# Reshaping a Small Binder, Substitution by Substitution

The target is an unannotated protein from a freshwater metagenome, and the sequence shown may be only one domain of it. The binder is a 74-residue miniprotein with three strands and two helices.

Target sequence: MGTPRKCPDCGTKLVPIVFGMPGPELFDQARQGNVILGGCCIMPINPTRGCTQCGWEYMPPPTDEFEEQYLRELLSRDE

Starting binder sequence: GKVVNFAIPIADSPIAPQKIRRYLRRVLNKNPDLTVEEMVKIAEEKVKEYGGKYEFLFMDKDGNIYTYEIEVPN

Folding the sequences together gives this model.
């Protein structure tokens, strides 16, 4: 599998990151620590799993120049 | 209560909300004892760098959810 199951920084099990407005069931899963709430769903590429302990997040590899440019801008300071 | 998670489910832009989210996760990681009130203040200050309208959800260790709308003119 290409997606890691454990955080490389602390070894804690990674949980899915779920985007959009949370409903009651998703709130319950987040309250239990079983998912991370990712928020806004209008992004070209999103992290898909994350660590609830240290905040490390798995970002899928970009598939085209648009996604690469998005990640480059996301990771730089906005000036 | 102390913040354990947060989200920005509503925003106007694909870039600014993710920069804000990544910044706030770094802040929370370095300061695990922050309260919801403290995180809201930090979020308000960070949003000022970008302007726009955002909805934030903060979750504390007891599972309580706090919703805040922050709007800053561009």
């Amino acid at each position: 599998m290409g997606t890691p199951r454990k955080c490389p920084d602390c070894g804690t099990k990674l949980v899915p990151i779920v985007f959009g407005m949370p409903g009651p069931e998703l709130f319950d899963q987040a309250r239990q620590g079983n998912v991370i709430l990712g928020g806004c769903c209008i992004m070209p590429i999103n992290p898909t799993r994350g660590c609830t302990q240290c905040g490390w997040e798995y970002m899928p590899p970009p598939t085209d120049e648009f996604e690469e440019q998005y990640l480059r801008e996301l990771l730089s300071r906005d000036e | 209560g102390k913040v354990v998670n947060f989200a920005i489910p509503i925003a106007d832009s694909p870039i600014a909300p993710q920069k804000i989210r990544r910044y706030l996760r770094r802040v929370l990681n370095k300061n695990p004892d922050l309260t919801v009130e403290e995180m809201v203040k930090i979020a308000e200050e960070k949003v000022k760098e970008y302007g726009g309208k955002y909805e934030f959800l903060f979750m504390d260790k007891d599972g309580n959810i706090y919703t805040y709308e922050i709007e800053v003119p561009n």

The target's site combines three kinds of surface. Greasy side chains come from Met21, Pro22, Phe27, Leu37, Met43, Tyr70 and Leu74. Acidic ones come from Glu57, Glu73 and Asp78. Between them, the loop from Gly38 to Cys41 exposes backbone that can hydrogen-bond. The binder meets this site mostly with its first strand and first helix, while its second and third strands reach Phe27.

Every structure and every binding outcome here is computed, not measured in a laboratory.

## Ile15 to Met and Lys19 to Arg

What happens when two residues on the binder's first helix change, Ile15 to Met and Lys19 to Arg? The mutant is less likely to bind, by the model, so the parent sequence stays as it is. In the parent, Ile15 rests against the target's Tyr70 and Glu73, while Lys19 hydrogen-bonds to the backbone of Glu73 and Ser76 and touches Leu74. The mutant's placement is too uncertain to read new contacts. Both substitutions keep the general character of the side chain, so charge and greasiness alone don't explain the drop.

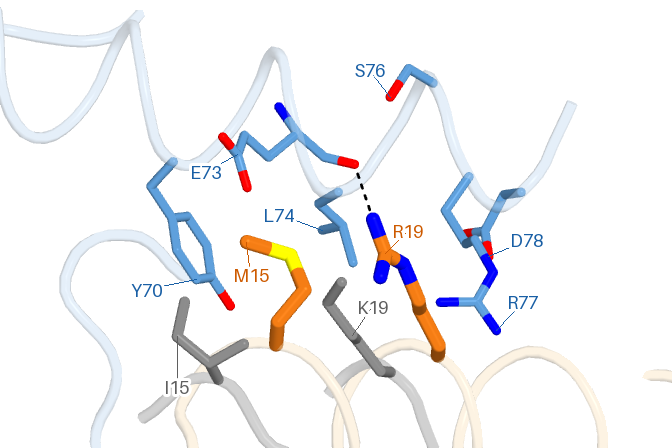
Lys19 to Arg and Ile15 to Met near the target's Tyr70, Glu73 and Leu74, with old side chains gray, new ones orange and target residues blue. Dashes in these pictures mark polar contacts in a single prediction; some don't hold up in repeat predictions, and the text doesn't count them.

## Gln18 to Arg and Arg25 to Met

Can the first helix exchange Gln18 for Arg and Arg25 for Met? Predicted binding is reduced, and neither substitution is kept. Gln18 lies against the target's Met43 and Leu74 in the parent, and Arg25 only grazes Ile36, Leu37 and Gly55. The mutant has no dependable modelled pose. One possible reason is that a charged Arg18 sits poorly beside two greasy side chains, though the pair can't be separated.

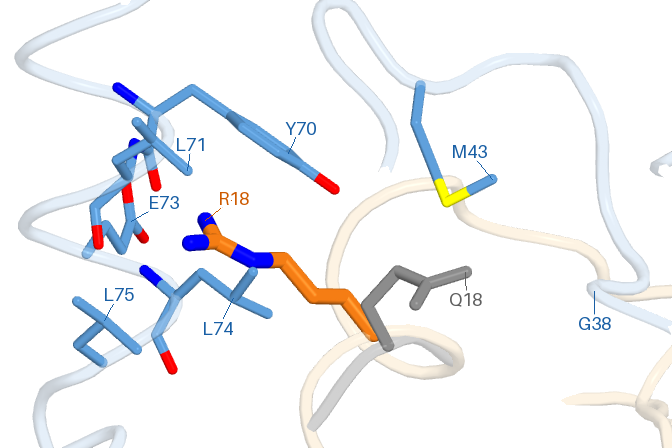
Gln18 to Arg, laid onto the earlier design's pose, near the target's Gly38, Met43, Tyr70 and Leu74.

## Ala7 to Trp and Glu55 to Arg

How does the binder fare with Ala7 to Trp on its first strand and Glu55 to Arg on its second? Predicted affinity is lower, and the parent sequence carries on unaltered. Ala7 sits against the target's Leu37, whereas Glu55 has no steady contact with the target. The mutant's contacts can't be read with confidence. Trp is far bulkier than Ala, so crowding near Leu37 may contribute.

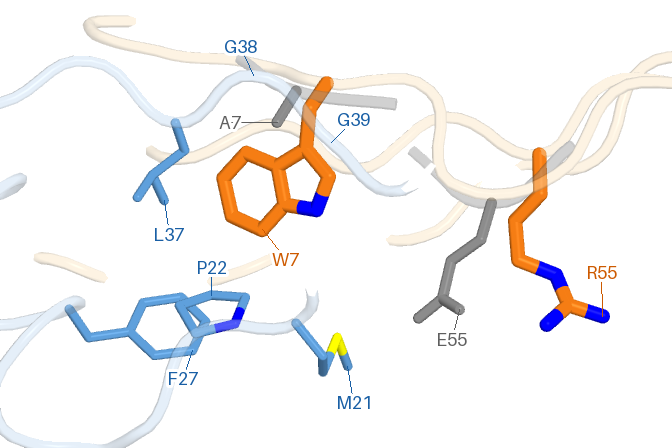
Ala7 to Trp and Glu55 to Arg near the target's Met21, Pro22, Phe27 and Leu37.

## Phe6 to Trp and Ala7 to Gly

What if neighbors on the first strand change, Phe6 to Trp and Ala7 to Gly? Predicted binding is essentially unchanged, and the parent sequence is retained. Trp6 lightly meets the target's Leu37, Gly38 and Gly39, where Phe6 met only Leu37. Gly7 gives up Ala7's contact with Leu37 for faint ones with Gly39 and Cys40. The whole pose shifts: Ile8 loses its backbone pairing with Cys40 and Pro9 leaves Met21, while Pro14 meets Pro44 and Tyr70 and Gln18 hydrogen-bonds to the backbone of Ile45. These gains and losses may roughly cancel.

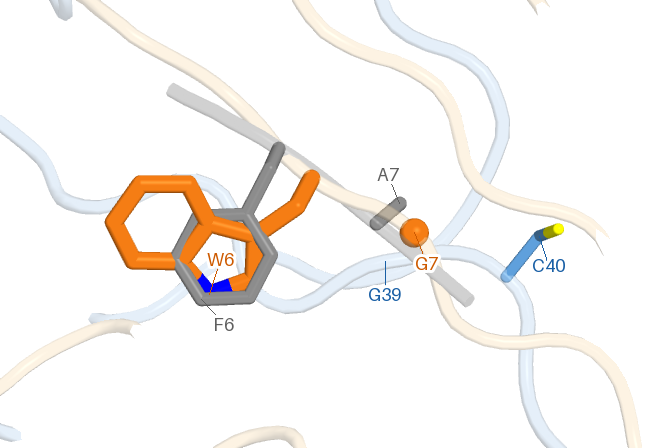
Phe6 to Trp and Ala7 to Gly near the target's Gly39 and Cys40, with the old binder laid onto the new pose.

## Arg21 to Ala and Leu57 to Glu

Do Arg21 to Ala on the first helix and Leu57 to Glu on the second strand suit the site? This mutant is predicted to diminish binding, and the parent sequence goes forward. Arg21 forms a salt bridge with the target's Glu57, and the binder's Leu57 nestles against the target's Pro22 and Phe27. No trustworthy pose shows what replaces them. Still, Ala can't pair with an acid, and a charged Glu is a poor match for greasy neighbors, so either loss could matter.

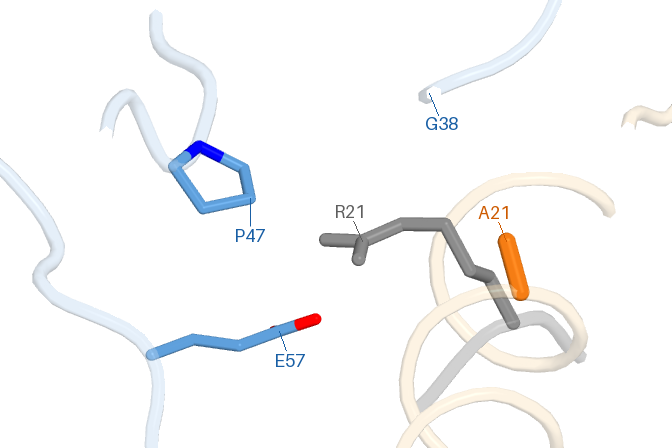
Arg21 to Ala near the target's Gly38, Pro47 and Glu57.

## Phe6 to Leu and Arg25 to Trp

What follows from Phe6 to Leu on the first strand and Arg25 to Trp on the first helix? The model sees about the same binding as before, so neither change is adopted. Leu6 keeps Phe6's slight contact with the target's Leu37. Trp25 settles against Ile36 and Thr52, a firmer contact than Arg25 had. Ile15 also reaches Leu74, and Asn29 hydrogen-bonds to the backbone of Gln53. Against that, Ile8 loses its backbone pairing with Cys40 and Pro9 its contact with Met21, which may offset the gains.

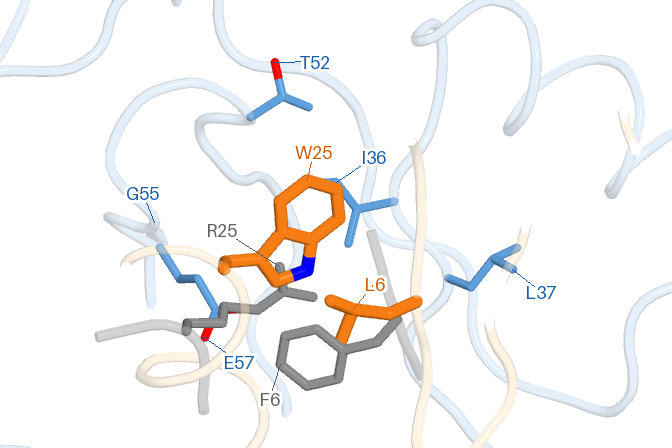
Arg25 to Trp and Phe6 to Leu near the target's Ile36, Leu37, Thr52 and Gly55.

## Ile10 to Gln and Gln18 to His

Can Ile10 on the first strand become Gln while Gln18 on the first helix becomes His? Binding is less likely, by the model, and the parent sequence remains in place. Ile10 touches the target's Met21, and Gln18 touches Met43 and Leu74. The new interface isn't modelled reliably. Polar Gln10 may suit Met21 less well than greasy Ile10, but His18 could equally be responsible.

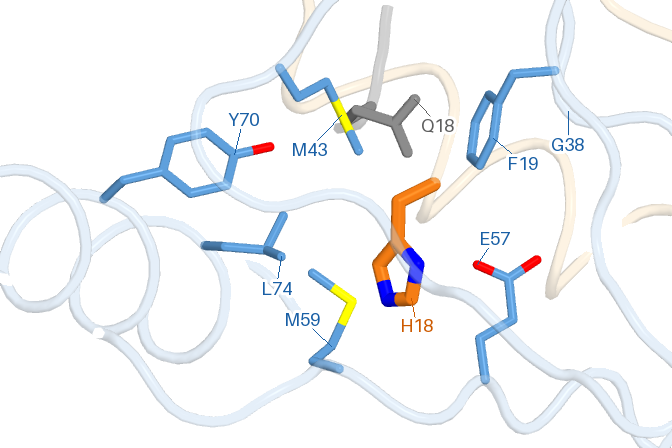
Gln18 to His near the target's Phe19, Met43, Tyr70 and Leu74.

## Phe6 to Leu and Gly63 to Ala

What do Phe6 to Leu on the first strand and Gly63 to Ala on the third do together? Predicted affinity is neither clearly higher nor clearly lower, and the parent sequence is kept. Leu6 again makes only a light contact with the target's Leu37, while Ala63 meets Arg31 more firmly than Gly63 did. Arg25 gains Ile36 and a hydrogen bond to the backbone of Cys51, and Asn29 gains one to the backbone of Cys54. Ile8's backbone pairing with Cys40 disappears, perhaps balancing those additions.

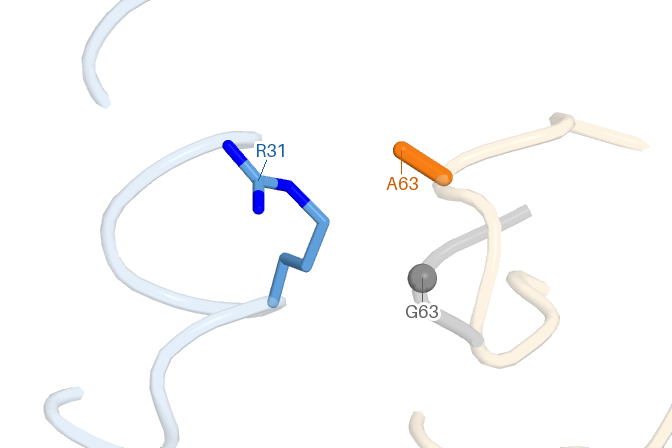
Gly63 to Ala near the target's Arg31.

## Ile10 to Trp and Arg25 to Tyr

How does the design respond to two aromatic residues, with Ile10 to Trp on the first strand and Arg25 to Tyr on the first helix? Predicted binding holds level, and the parent sequence is not replaced. Ile10 rests on the target's Met21, and Arg25 has only loose contact with Ile36, Leu37 and Gly55. The mutant's pose is uncertain, so the contacts can't explain the even result.

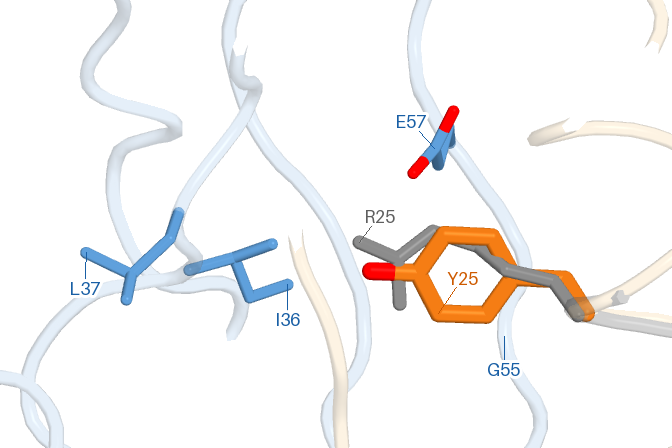
Arg25 to Tyr, laid onto the earlier design's pose, near the target's Ile36, Leu37, Gly55 and Glu57.

## Val4 to Tyr and Pro9 to Ile

What if the first strand takes Val4 to Tyr and Pro9 to Ile? The mutant comes out about even with the parent sequence in predicted binding, and its substitutions are left out. Val4 has no lasting contact with the target, while Pro9 sits on Met21. Without a confident model of the new interface, the contacts offer no explanation.

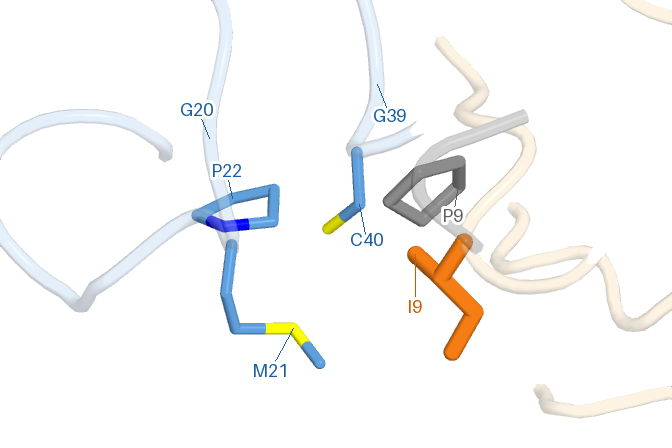
Pro9 to Ile near the target's Gly20, Met21, Pro22, Gly39 and Cys40.

## Pro9 to Val and Pro17 to Ala

What happens when two prolines go, Pro9 to Val on the first strand and Pro17 to Ala on the first helix? The mutant is predicted to boost binding by a large margin, and both substitutions enter the parent sequence. Val9 keeps the target's Met21 and adds Cys40; Ala17 meets Cys41, where Pro17 had no steady contact. Asn5 and Gln18 gain hydrogen bonds to the backbone of Leu37 and Cys41, and Lys19 gains a salt bridge with Glu73. Pro14's backbone hydrogen bond to Tyr70 and Gln18's contact with Leu74 are lost. The added polar and charged contacts may outweigh these losses, but the two substitutions' shares are unknown.

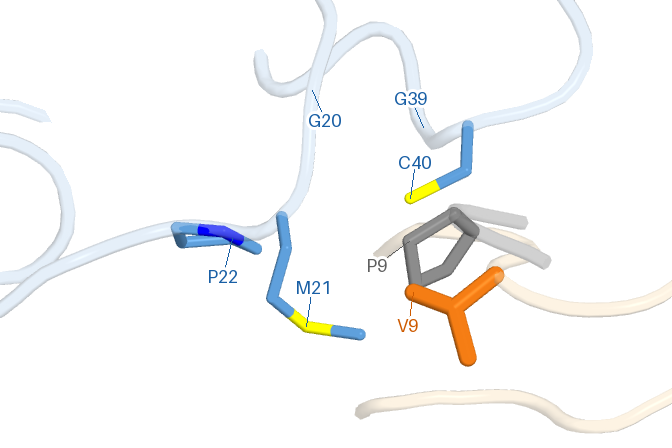
Pro9 to Val near the target's Gly20, Met21, Pro22, Gly39 and Cys40.

## Ala11 to Val and Arg26 to Leu

Do Ala11 to Val, after the first strand's main contacts, and Arg26 to Leu on the first helix help the new parent sequence? Predicted binding is reduced, so neither is carried forward. Val11 makes a fuller contact with the target's Cys41 than Ala11 did. Leu26 sits against Gly55, where Arg26 only brushed Cys54, and Arg21 gains Gly38. Contacts are added, yet the prediction worsens; the listed interactions don't explain why.

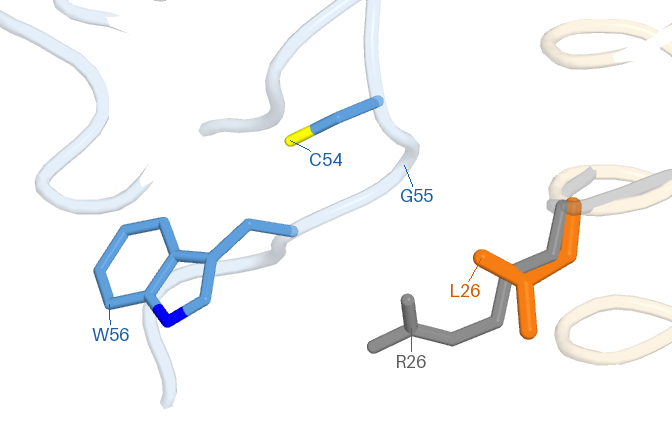
Arg26 to Leu near the target's Cys54, Gly55 and Trp56.

## Ile15 to Val and Glu45 to Asp

What do Ile15 to Val on the first helix and Glu45 to Asp on the second change? Predicted affinity is higher, and both join the parent sequence. Val15 keeps the target's Tyr70 and Glu73 and adds Met43, while residue 45 has no steady target contact before or after. Asn5 trades hydrogen bonds to the backbone of Val35 and Leu37 for contact with Phe27. Ala7 gains Pro22, and Pro14 moves from Met43 to Cys41. The compact, greasy Val15 may fit its neighbors well, though its effect isn't isolated.

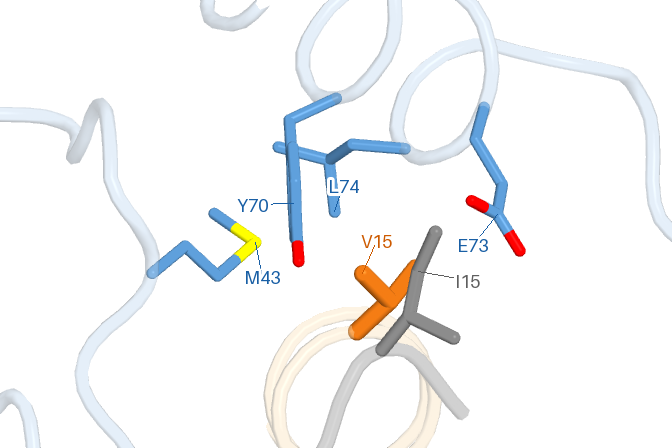
Ile15 to Val near the target's Met43, Tyr70, Glu73 and Leu74.

## Arg22 to Phe and Ile65 to Met

Can Arg22 on the first helix become Phe, and Ile65 on the third strand Met? The mutant is less likely to bind, by the model, and the parent sequence stands. Arg22 has a salt bridge with the target's Glu57 and touches Leu74; Phe22 still touches Glu57 but loses Leu74. Met65 keeps Ile65's contact with Phe27. Uncharged Phe can't replace the salt bridge, which probably contributes to the decline.

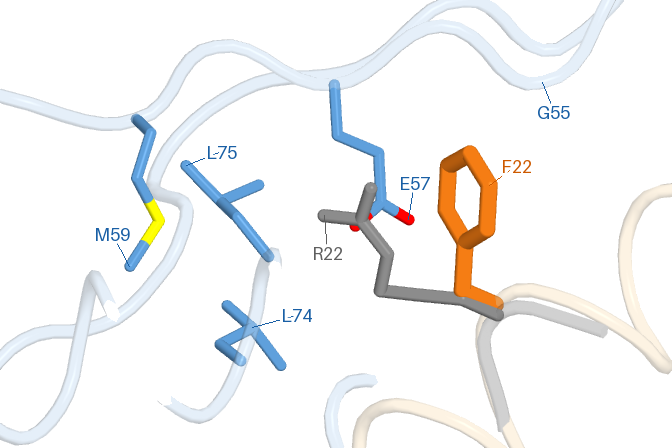
Arg22 to Phe near the target's Gly55, Glu57, Met59 and Leu74.

## Lys2 to Gly and Ile10 to Leu

What comes of Lys2 to Gly in the leading loop and Ile10 to Leu on the first strand? Predicted binding is improved, and the parent sequence takes up both. Residue 2 has no steady target contact either way, and Leu10 keeps the same slight touch on the target's Cys41 as Ile10. The one notable gain is Arg26 against Gly55. That is too little to account for the improvement with any confidence.

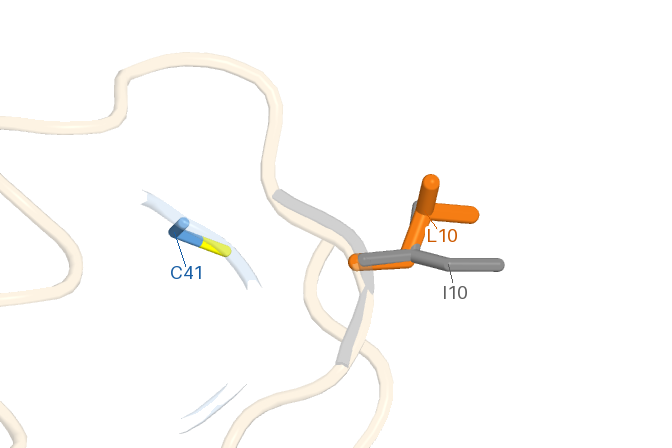
Ile10 to Leu near the target's Cys41.

## Gln18 to His and Leu57 to Trp

How does the parent sequence take Gln18 to His on the first helix and Leu57 to Trp on the second strand? The mutant is predicted to diminish binding sharply, and both are dropped. Gln18 hydrogen-bonds to the backbone of the target's Gly38 and Cys41 and touches Met43. His18 loses those hydrogen bonds, keeps Met43 and adds Pro47 and Leu74. Trp57 keeps Pro22 and Phe27 and adds Met21. Arg22 gains contact with Glu57 but loses Leu74, and Arg26 leaves Gly55. The lost hydrogen bonds may matter, but Trp57's bulk could too.

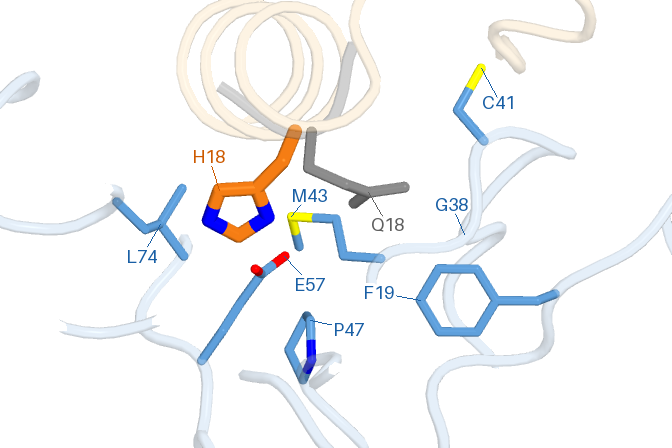
Gln18 to His near the target's Gly38, Cys41, Met43, Pro47 and Leu74.

## The Best Design

The best design is therefore the parent sequence with Lys2 to Gly, Pro9 to Val, Ile10 to Leu, Ile15 to Val, Pro17 to Ala and Glu45 to Asp. Its predicted binding is far better than the starting design's.

Best binder sequence: GGVVNFAIVLADSPVAAQKIRRYLRRVLNKNPDLTVEEMVKIAEDKVKEYGGKYEFLFMDKDGNIYTYEIEVPN

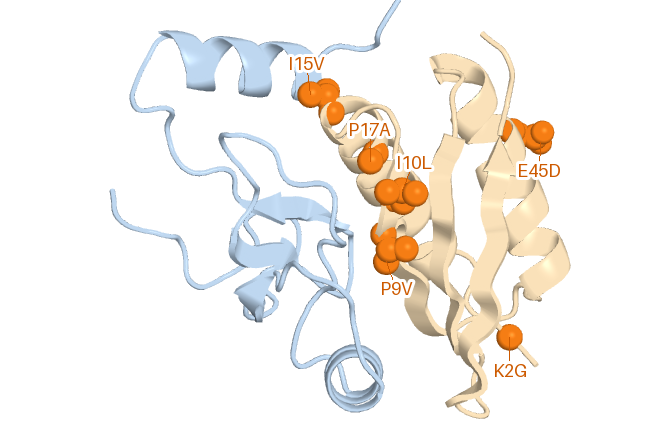
The whole complex, with the target pale blue, the binder pale orange and the side chains that differ from the start shown as orange spheres.

## What This Target Wants from a Binder

The predictions favor a first strand with small or compact greasy residues. Ala7 fits beside Pro22 and Leu37; Gly there is neutral and Trp appears in a weaker pair. Val9 meets Met21 and Cys40 in the most improved pair, whereas Ile9 arrives in a neutral one, so greasiness alone isn't the whole story. Ile8 pairs through its backbone with Cys40.

On the first helix, Val15 suits Met43 and Tyr70, and Ala17 sits at Cys41. Gln18 is best left alone: every pair replacing it, with Arg or His, is predicted to be worse. Positive charge belongs farther along, where Lys19 reaches Glu73 and Asp78, and Arg21, Arg22 and Arg25 reach Glu57. Pairs that remove Arg21 or Arg22 fare worse, while position 25 tolerates Trp or Tyr in neutral pairs.

On the second strand, Leu57 fills the space by Pro22 and Phe27; both Glu and Trp there belong to losing pairs. The advice, then, is to avoid charge or excess bulk in the greasy patches and to keep positive charge facing the acids. Because substitutions came in pairs, each of these lessons remains a tentative one.